# Mutating a minibinder against a YlxR family protein

The target was a YlxR family protein from Aeromicrobium, possibly a single domain of it. Its binding site was an arginine-rich surface made of strands, loops and helices, and the binder was a 91-residue minibinder.

Target sequence: MAVLRTCIGCRSRADKTTLVRLVATGGPSAWVVTPDERGSLPGRGAHLHPDPRCLEQARRRRAFGRALRVEGPLDTGPLDALAETWNSPE

Starting binder sequence: SYSKKEKKLFEYYMDVIEDGVTIALFMMEDFPELPKADMAELDRLYDLTEAAIASGEASLKEVKKLFNKFMKAYKKFEKKYKKLAKKKANQ

Co-folded model of the target and the binder:
Amino acid sequence: MAVLRTCIGCRSRADKTTLVRLVATGGPSAWVVTPDERGSLPGRGAHLHPDPRCLEQARRRRAFGRALRVEGPLDTGPLDALAETWNSPE
Amino acid sequence: SYSKKEKKLFEYYMDVIEDGVTIALFMMEDFPELPKADMAELDRLYDLTEAAIASGEASLKEVKKLFNKFMKAYKKFEKKYKKLAKKKANQ
């Protein structure tokens, strides 16, 4: 059974398995956006297409902080490293 | 604690609720005049439902009641959003 989630970048619904789940870790003075590949990390999650366009849209709107329910500085740098792995030619 | 069937059902509930609060945030971004109290209620019900499941001690009936409260609150919020979206489209 397909479970749908909404990409925080493009706002389109998609099969949860095609999206990357993200959570905030660390805190409370310095939060880090952390990919949750196994779906096992606690906290409020957000979902994102593995697509640089969706990452940029979410970053531009500053969507991560509200979606992940964190206040204060939030480091999205790990997503840049993750994005290097997206859509690579075989 | 919870049976395999109950765990699957509660995972479904939390999937719906987590997606629901994400969509509600987009609604607030589109129309900041939507009541902040309504958004806060959705967030509260998310937290209550998650905590009830995590305790391992809430009954199926109690968890289902929280899920249904969330869905009712979400549909009310969505109705307000749709009204605003329709009004803007007619400008």
């Amino acid at each position: 059974m397909a479970v749908l989630r909404t990409c925080i970048g493009c706002r389109s619904r998609a099969d949860k398995t095609t999206l990357v789940r993200l959570v905030a870790t660390g805190g409370p003075s310095a939060w880090v956006v952390t990919p949750d590949e196994r779906g096992s990390l606690p906290g409020r999650g957000a979902h994102l297409h593995p697509d640089p366009r969706c990452l940029e849209q979410a970053r531009r709107r500053r969507a991560f902080g509200r979606a992940l329910r964190v206040e204060g500085p939030l480091d999205t740098g790990p997503l840049d490293a993750l994005a290097e792995t997206w859509n690579s030619p075989e | 604690s919870y049976s395999k069937k109950e765990k699957k059902l509660f995972e479904y509930y939390m999937d719906v609720i987590e997606d629901g609060v994400t969509i509600a945030l987009f609604m607030m971004e589109d129309f900041p005049e939507l009541p902040k109290a309504d958004m806060a209620e959705l967030d509260r019900l998310y937290d209550l439902t998650e905590a009830a499941i995590a305790s391992g001690e809430a009954s199926l009936k109690e968890v289902k009641k929280l899920f249904n409260k969330f869905m009712k609150a979400y549909k009310k919020f969505e109705k307000k959003y749709k009204k605003l979206a329709k009004k803007k489209a007619n400008q």

All structures and binding effects described here were predicted by computation, and none was measured.

Binder helix 1 lay against target strand residues R5, T6, R11, R13, R21 and G45, loop residue I8, and helical residues including R61, R66 and A67. Binder helix 2 faced target loop residues R44 and R69. A script chose the mutations, and each candidate was built from and compared with the parent, meaning the best design up to that point.

## Candidate 1: E11Q + I23V + D43Y + E50I

In binder helix 1, E11 had no stable partner and I23 rested on target T6. In helix 2, D43 formed salt bridges with target R44 and R69, while E50 grazed target G43.

Predicted affinity rose, and this candidate became the parent. Y43 lay against target R69 and hydrogen-bonded to the R66 backbone, and I50 packed against target G43 and R44. Binder Q11 and V23 made little or no contact. Arginine offers a hydrocarbon stem and a flat face as well as a charge, so better packing by helix 2 may explain the gain, although no mutation was tested alone.

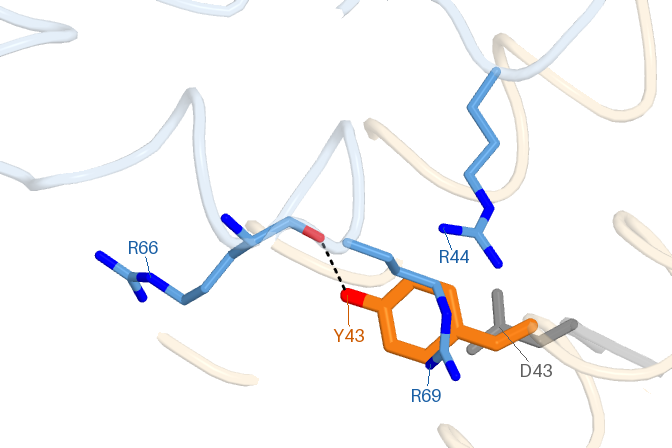
D43Y beside target R44, R66 and R69, with the old side chain in gray, the new one in orange and target residues in blue. Only one of the repeated predictions is pictured each time, with dashes for its possible hydrogen bonds; some don't hold up in repeat predictions, and the text doesn't count them.

## Candidate 2: V16I + E18Q + L25F + D30Q

Along helix 1, V16 brushed target R5, E18 bound target R21 and the G45 backbone, L25 covered target R66 and A67, and D30 paired with target R11.

Predicted binding was much weaker, and the binder could not be placed reliably. Neutralizing two acids that faced arginines was a plausible cause, though the bulkier F25 could also have interfered.

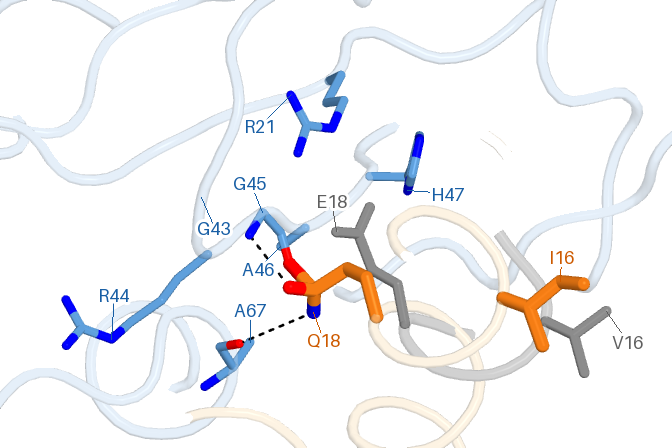
E18Q and V16I, with target residues including R21, R44 and G45.

## Candidate 3: E18D + F26W

Binder E18 reached target R21 and G45, while F26, two turns along the helix, sat among target T6, I8, R11 and R61.

The pair was expected to reduce affinity greatly, and no dependable complex emerged. Both mutations kept the chemical class but changed the size, suggesting that fit mattered at one or both sites.

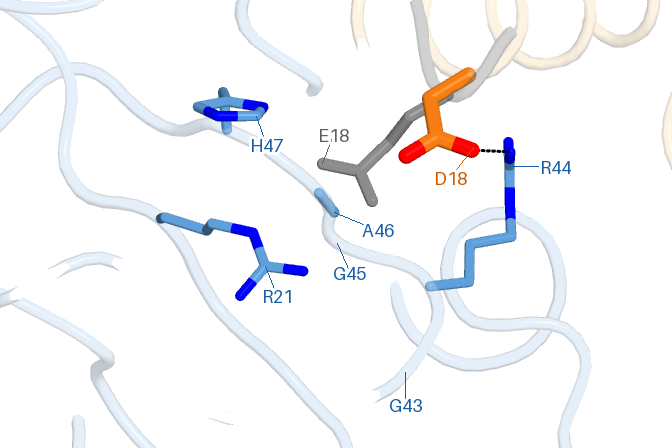
E18D near target R21 and the stretch from G43 to H47.

## Candidate 4: E18D + V23M

The same shortening of E18, the partner of target R21 and G45, came with a mutation at V23, which only skimmed target T6 and R13.

Predicted affinity fell. D18 turned to target R5 and R44, and M23 touched target T6. Elsewhere, binder T22 lost its packing against target T6, and Y43 lost its bond to the target R66 backbone. The shorter acid may have shifted the interface as it found other partners.

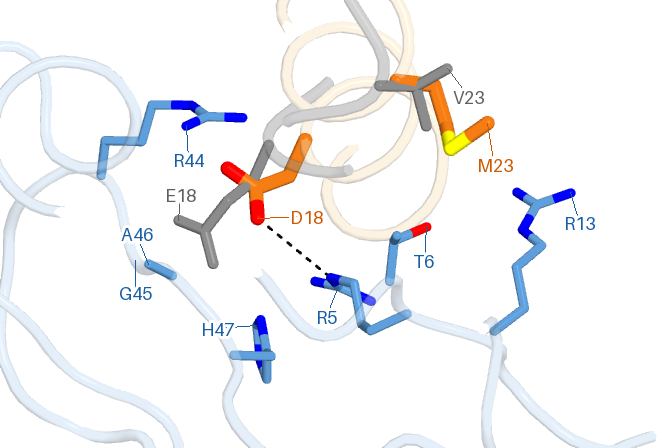
E18D and V23M among target R5, T6, R13 and R44.

## Candidate 5: D19N + F26V

Binder D19 hydrogen-bonded to both the side chain and backbone of target T6 and formed a salt bridge with R13. F26 covered the neighboring patch around target I8.

Predicted affinity dropped steeply, leaving no trustworthy binding geometry. Asparagine lacks aspartate's charge and valine fills less space than phenylalanine, so either loss could have been responsible.

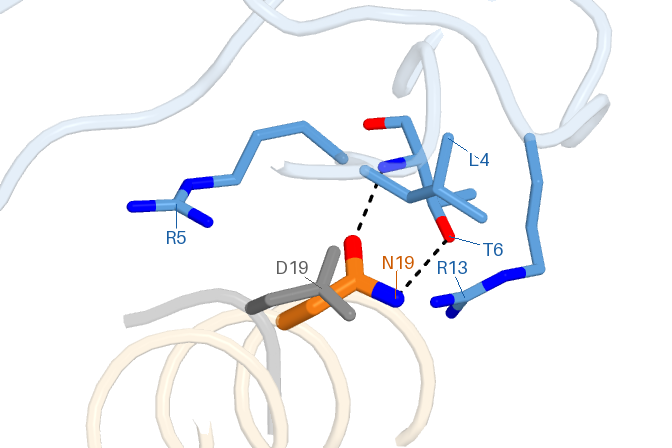
D19N facing target L4, R5, T6 and R13.

## Candidate 6: F26W + Y46D

Each helix had one aromatic residue replaced. F26 had occupied the target's I8 patch, and Y46 had leaned on target R44 while bonding to the G45 backbone.

Predicted binding was far weaker, with the binder's placement uncertain. This echoed the earlier tryptophan candidate and hinted at crowding, but removal of the Y46 ring could also explain it.

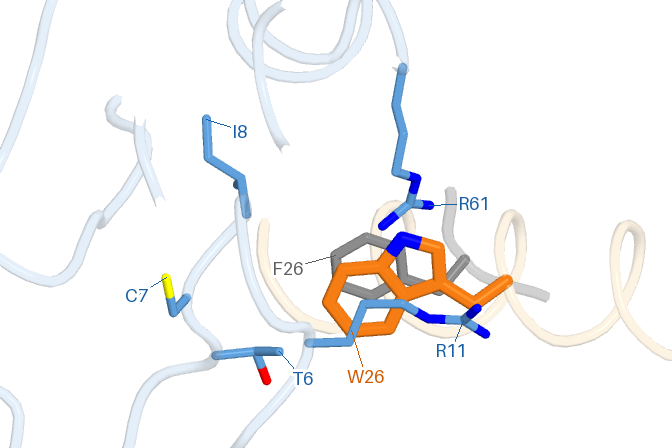
F26W with target T6, C7, I8, R11 and R61.

## Candidate 7: F26N + Y43F

In the parent, F26 contacted target T6, I8, R11 and R61, and Y43 engaged target R69 and the R66 backbone.

These mutations were expected to reduce affinity. N26 still touched target R11 and hydrogen-bonded to R61, but no longer covered T6 or I8. F43 kept its packing against target R69 but, lacking a hydroxyl, lost the backbone bond. The new bond from N26 may have partly offset these losses.

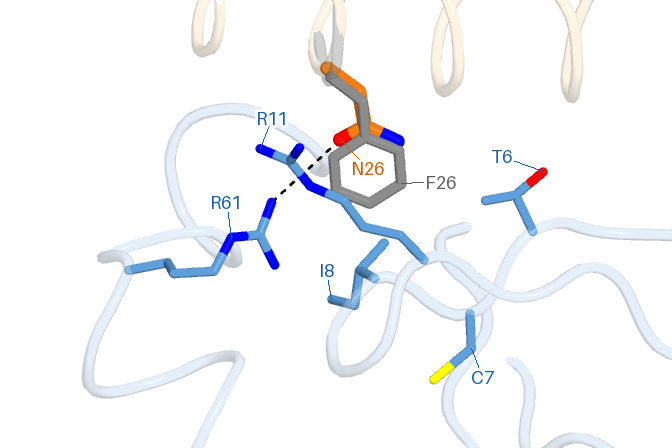
F26N amid target T6, I8, R11 and R61.

## Candidate 8: Q11R + V16F + T22S + D47A

Binder Q11 had no lasting contact and V16 grazed target R5. T22 rested on target T6, and D47 in helix 2 paired with target R44.

Predicted affinity fell sharply, and no reliable arrangement was found. Adding an arginine and removing an acid made the binder more positive, which probably suited this basic surface poorly. The two size changes may also have contributed.

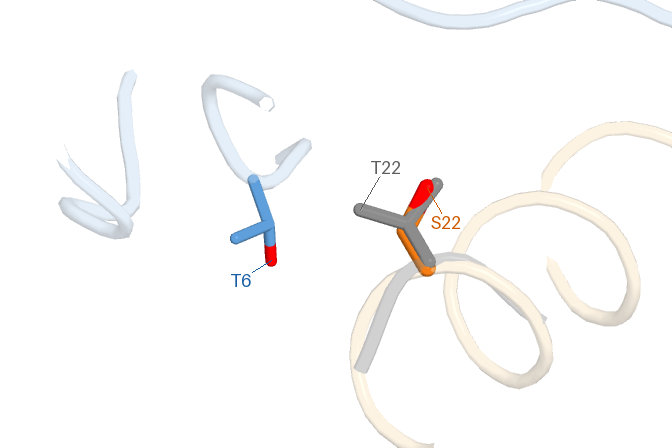
T22S beside target T6, with the candidate overlaid on the parent's pose.

## Candidate 9: D19L + E29G

Two helix 1 acids were replaced: D19, which bound target T6 and R13, and E29, which formed salt bridges with target R11, R61 and R66.

Predicted binding weakened greatly, and the contacts could not be assigned with confidence. Neither new side chain can form those polar bonds, and glycine may also have loosened the helix.

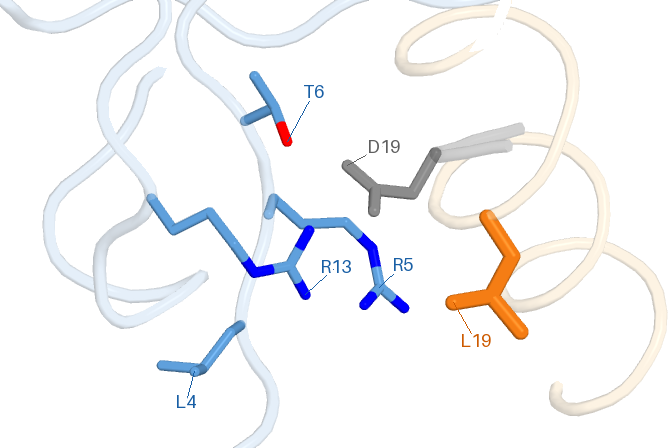
D19L near target R5, T6 and R13, with the candidate superimposed on the parent's pose.

## Candidate 10: D19E + F26H

This candidate lengthened D19, the acid facing target T6 and R13, and put a smaller, polar ring where F26 had met the target's I8 patch.

Predicted affinity was much lower. E19 preserved the aspartate's contacts, whereas H26 held only target R11. In helix 2, I50 lost its packing and Y46 its bond to target G45. The pattern pointed toward position 26, without excluding a shift caused by the longer acid.

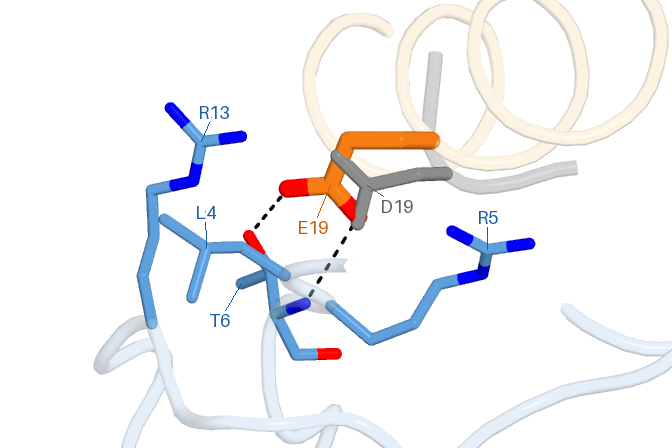
D19E opposite target L4, R5, T6 and R13.

## Candidate 11: F26V + P32E

F26 had spanned target T6, I8, R11 and R61, while P32, in a binder loop, had no regular contact.

The combination was expected to reduce affinity substantially. V26 reached only target R11, E32 found no partner, and binder I50 again lost target G43 and R44. The missing ring was the likelier cause, although replacing a proline can alter a loop.

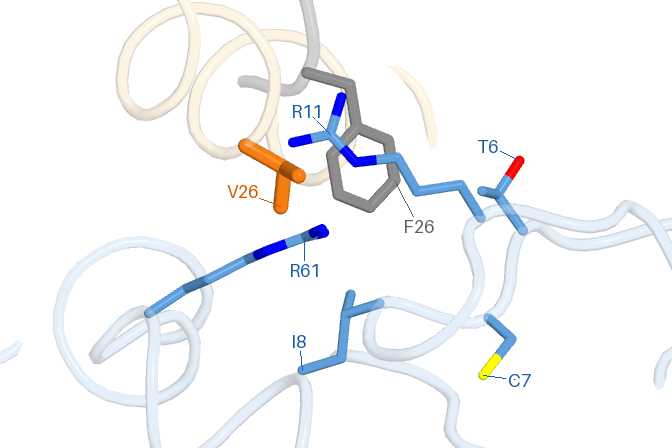
F26V next to target T6, I8, R11 and R61.

## Candidate 12: F26D + Y43E

Acids replaced F26, which covered the target's I8 patch, and Y43, which met target R66 and R69.

Predicted affinity plunged, and the binder had no well-defined position. Although both sites bordered arginines, negative charge apparently could not substitute for aromatic packing.

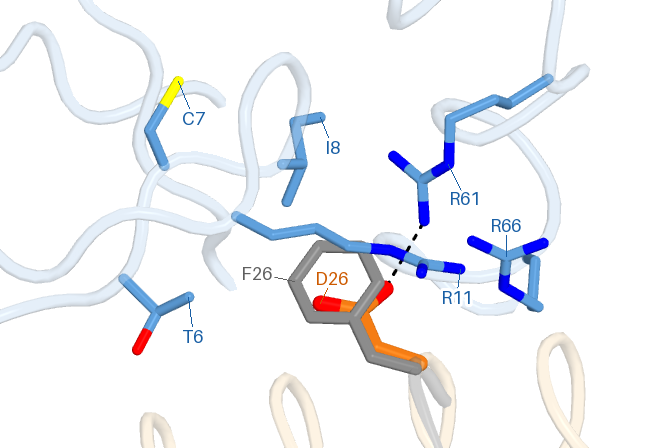
F26D with target residues including I8, R11, R61 and R66.

## Candidate 13: D15Q + V23Q

In helix 1, D15 formed salt bridges with target R5 and K16, and V23 lay at the fringe of target T6 and R13.

Predicted binding was stronger, making this the new parent. Q15 hydrogen-bonded to target K16 and the G39 backbone and packed against R21, while Q23 remained peripheral. Binder Q11 now touched target S40 and F26 gained a backbone hydrogen bond with target R11, though helix 2 lost some contact. Glutamine's longer reach at position 15 plausibly outweighed the lost charge, but the two mutations were not separated.

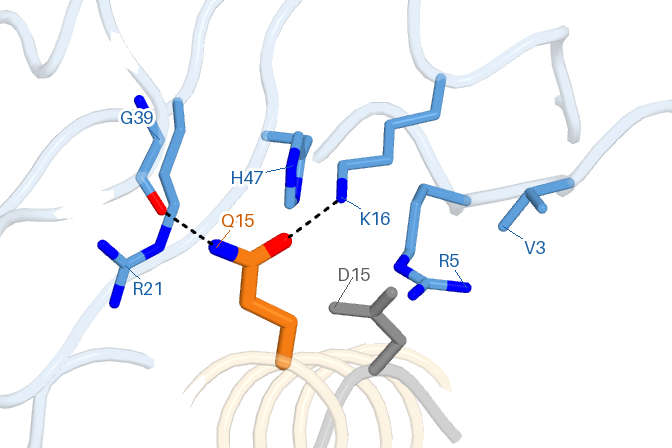
D15Q among target R5, K16, R21 and G39.

## Candidate 14: Q15D + T22E

Q15, which touched target K16, R21 and G39, reverted to aspartate. T22, which sat against target T6 and I8, became glutamate.

Predicted affinity fell a long way. D15 regained its salt bridges and E22 bonded to target H47, but binder Q11 lost target S40 and E18 lost target G45. A long, charged side chain may have fitted poorly at position 22, compounding the reversion.

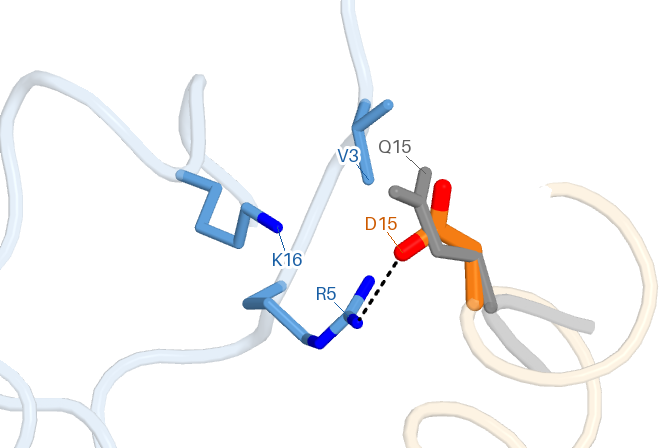
Q15D near target V3, R5 and K16, with the parent overlaid on the candidate's pose.

## Candidate 15: T22L + I50Q

Binder T22 nestled against target T6 and I8, and I50 in helix 2 rested on target R44.

Predicted binding was far weaker, with no credible docking arrangement. Leucine may have been too large for the space, or glutamine a poor replacement for isoleucine's nonpolar surface.

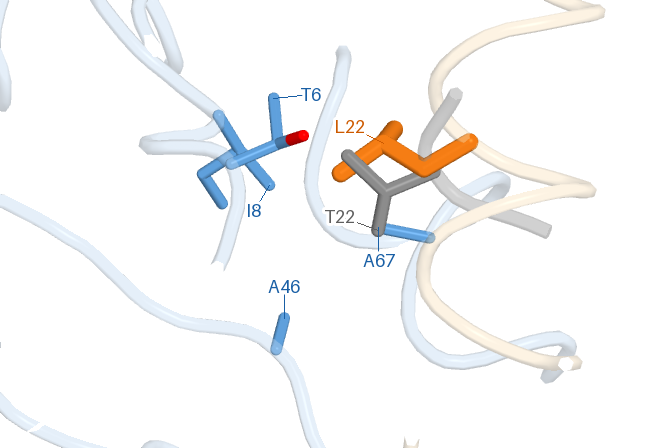
T22L surrounded by target T6, I8, A46 and A67.

## Candidate 16: Q11E + Q15D + V16I + Y43D

Three starting acids returned, replacing Q11 at target S40, Q15 at target K16, R21 and G39, and Y43 at target R66 and R69. V16 had only brushed target R5.

The set was expected to reduce affinity markedly. D15 paired with target R5 and K16, and D43 with target R44 and R69, while E11 and I16 made only glancing contact. The restored salt bridges seemed to be worth less than the neutral residues' contacts, perhaps because charged groups are costly to strip of water.

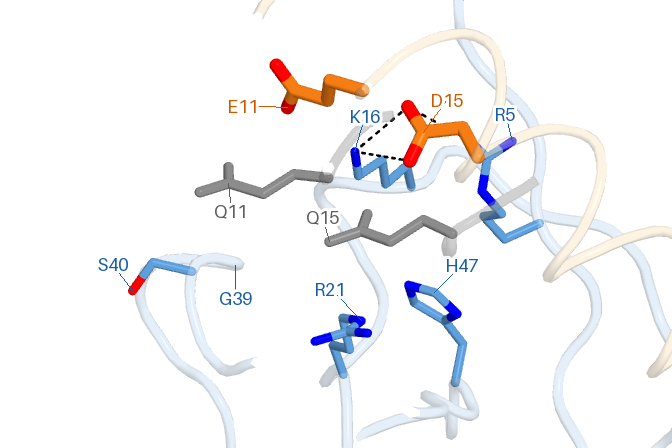
Q15D and Q11E with target R5, K16, R21, G39 and S40.

## Candidate 17: Q23H + L25V

In helix 1, Q23 lightly touched target T6 and R13, and L25 lay across target R66 and A67.

Predicted affinity declined steeply. H23 stayed marginal, V25 no longer reached target A67, and binder Y43 lost its bond to the target R66 backbone. Leucine's length may have helped seat both binder helices against this target helix.

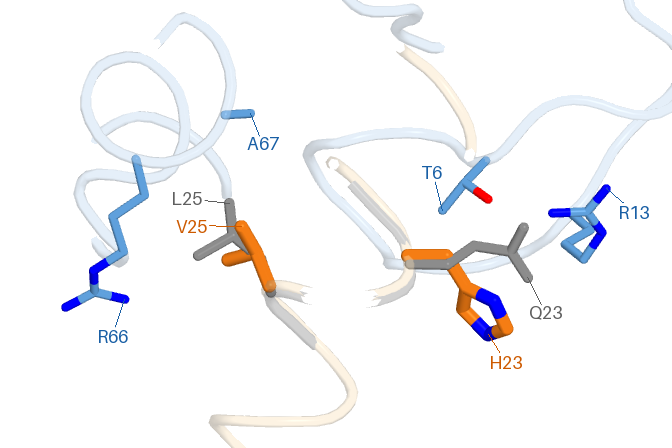
L25V and Q23H with target T6, R13, R66 and A67.

## Candidate 18: F10Y + T22V

F10 in helix 1 had no persistent target contact, while T22 adjoined target T6 and I8.

The pair was expected to enhance affinity and was kept. Y10 stayed off the interface and V22 had the same partners as threonine, so the contacts did not explain the gain. Valine has threonine's shape with a methyl in place of the hydroxyl, which may have suited target I8, but an indirect effect of Y10 remained possible.

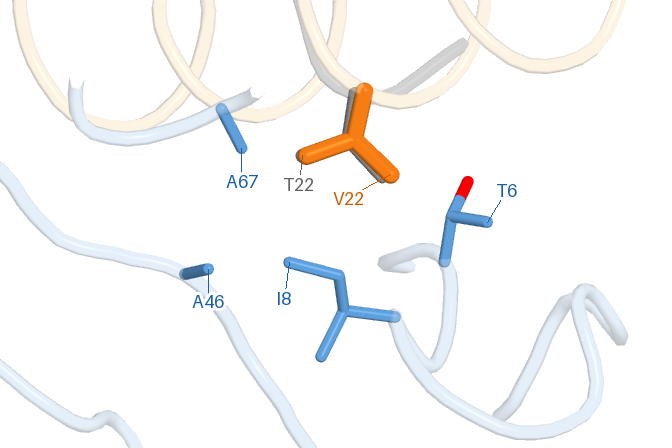
T22V beside target T6, I8, A46 and A67.

## The resulting design

Candidate 18 was the best overall, with far stronger predicted binding than the starting design. Relative to that design, it carried F10Y + E11Q + D15Q + T22V + I23Q + D43Y + E50I.

Final binder sequence: SYSKKEKKLYQYYMQVIEDGVVQALFMMEDFPELPKADMAELYRLYDLTIAAIASGEASLKEVKKLFNKFMKAYKKFEKKYKKLAKKKANQ

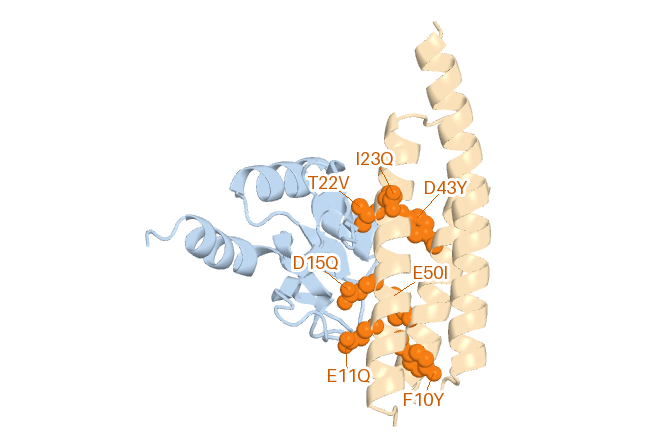
The whole final complex, with the target in pale blue, the binder in pale orange and side chains that differ from the start as orange spheres.

## What the predictions favored

Because mutations always came in groups, the preferences at single positions were inferred. In binder helix 1, the predictions favored a closely fitted nonpolar center: a compact valine at 22 against target T6 and I8, leucine at 25 against target R66 and A67, and phenylalanine at 26 over target T6, I8 and R11. Acids surrounded it, with E18 binding target R21 and G45, D19 binding target T6 and R13, and E29 and D30 binding target R11. Glutamines at binder positions 11 and 15 reached the backbone of the target loop at S40 and G39.

In helix 2, the favored side chains packed along arginines, with Y43 on target R69 and Y46 and I50 on target R44. Both tyrosines also hydrogen-bonded to the target backbone, and D47 kept its salt bridge with target R44.

The predictions argued against replacing F26, shortening E18 or L25, putting a large or charged residue at 22, and neutralizing the acids around the center. They also disfavored candidates that introduced acids at 15, 26 or 43. Even on this arginine-rich target, those positions appeared better served by neutral side chains that packed closely and formed hydrogen bonds.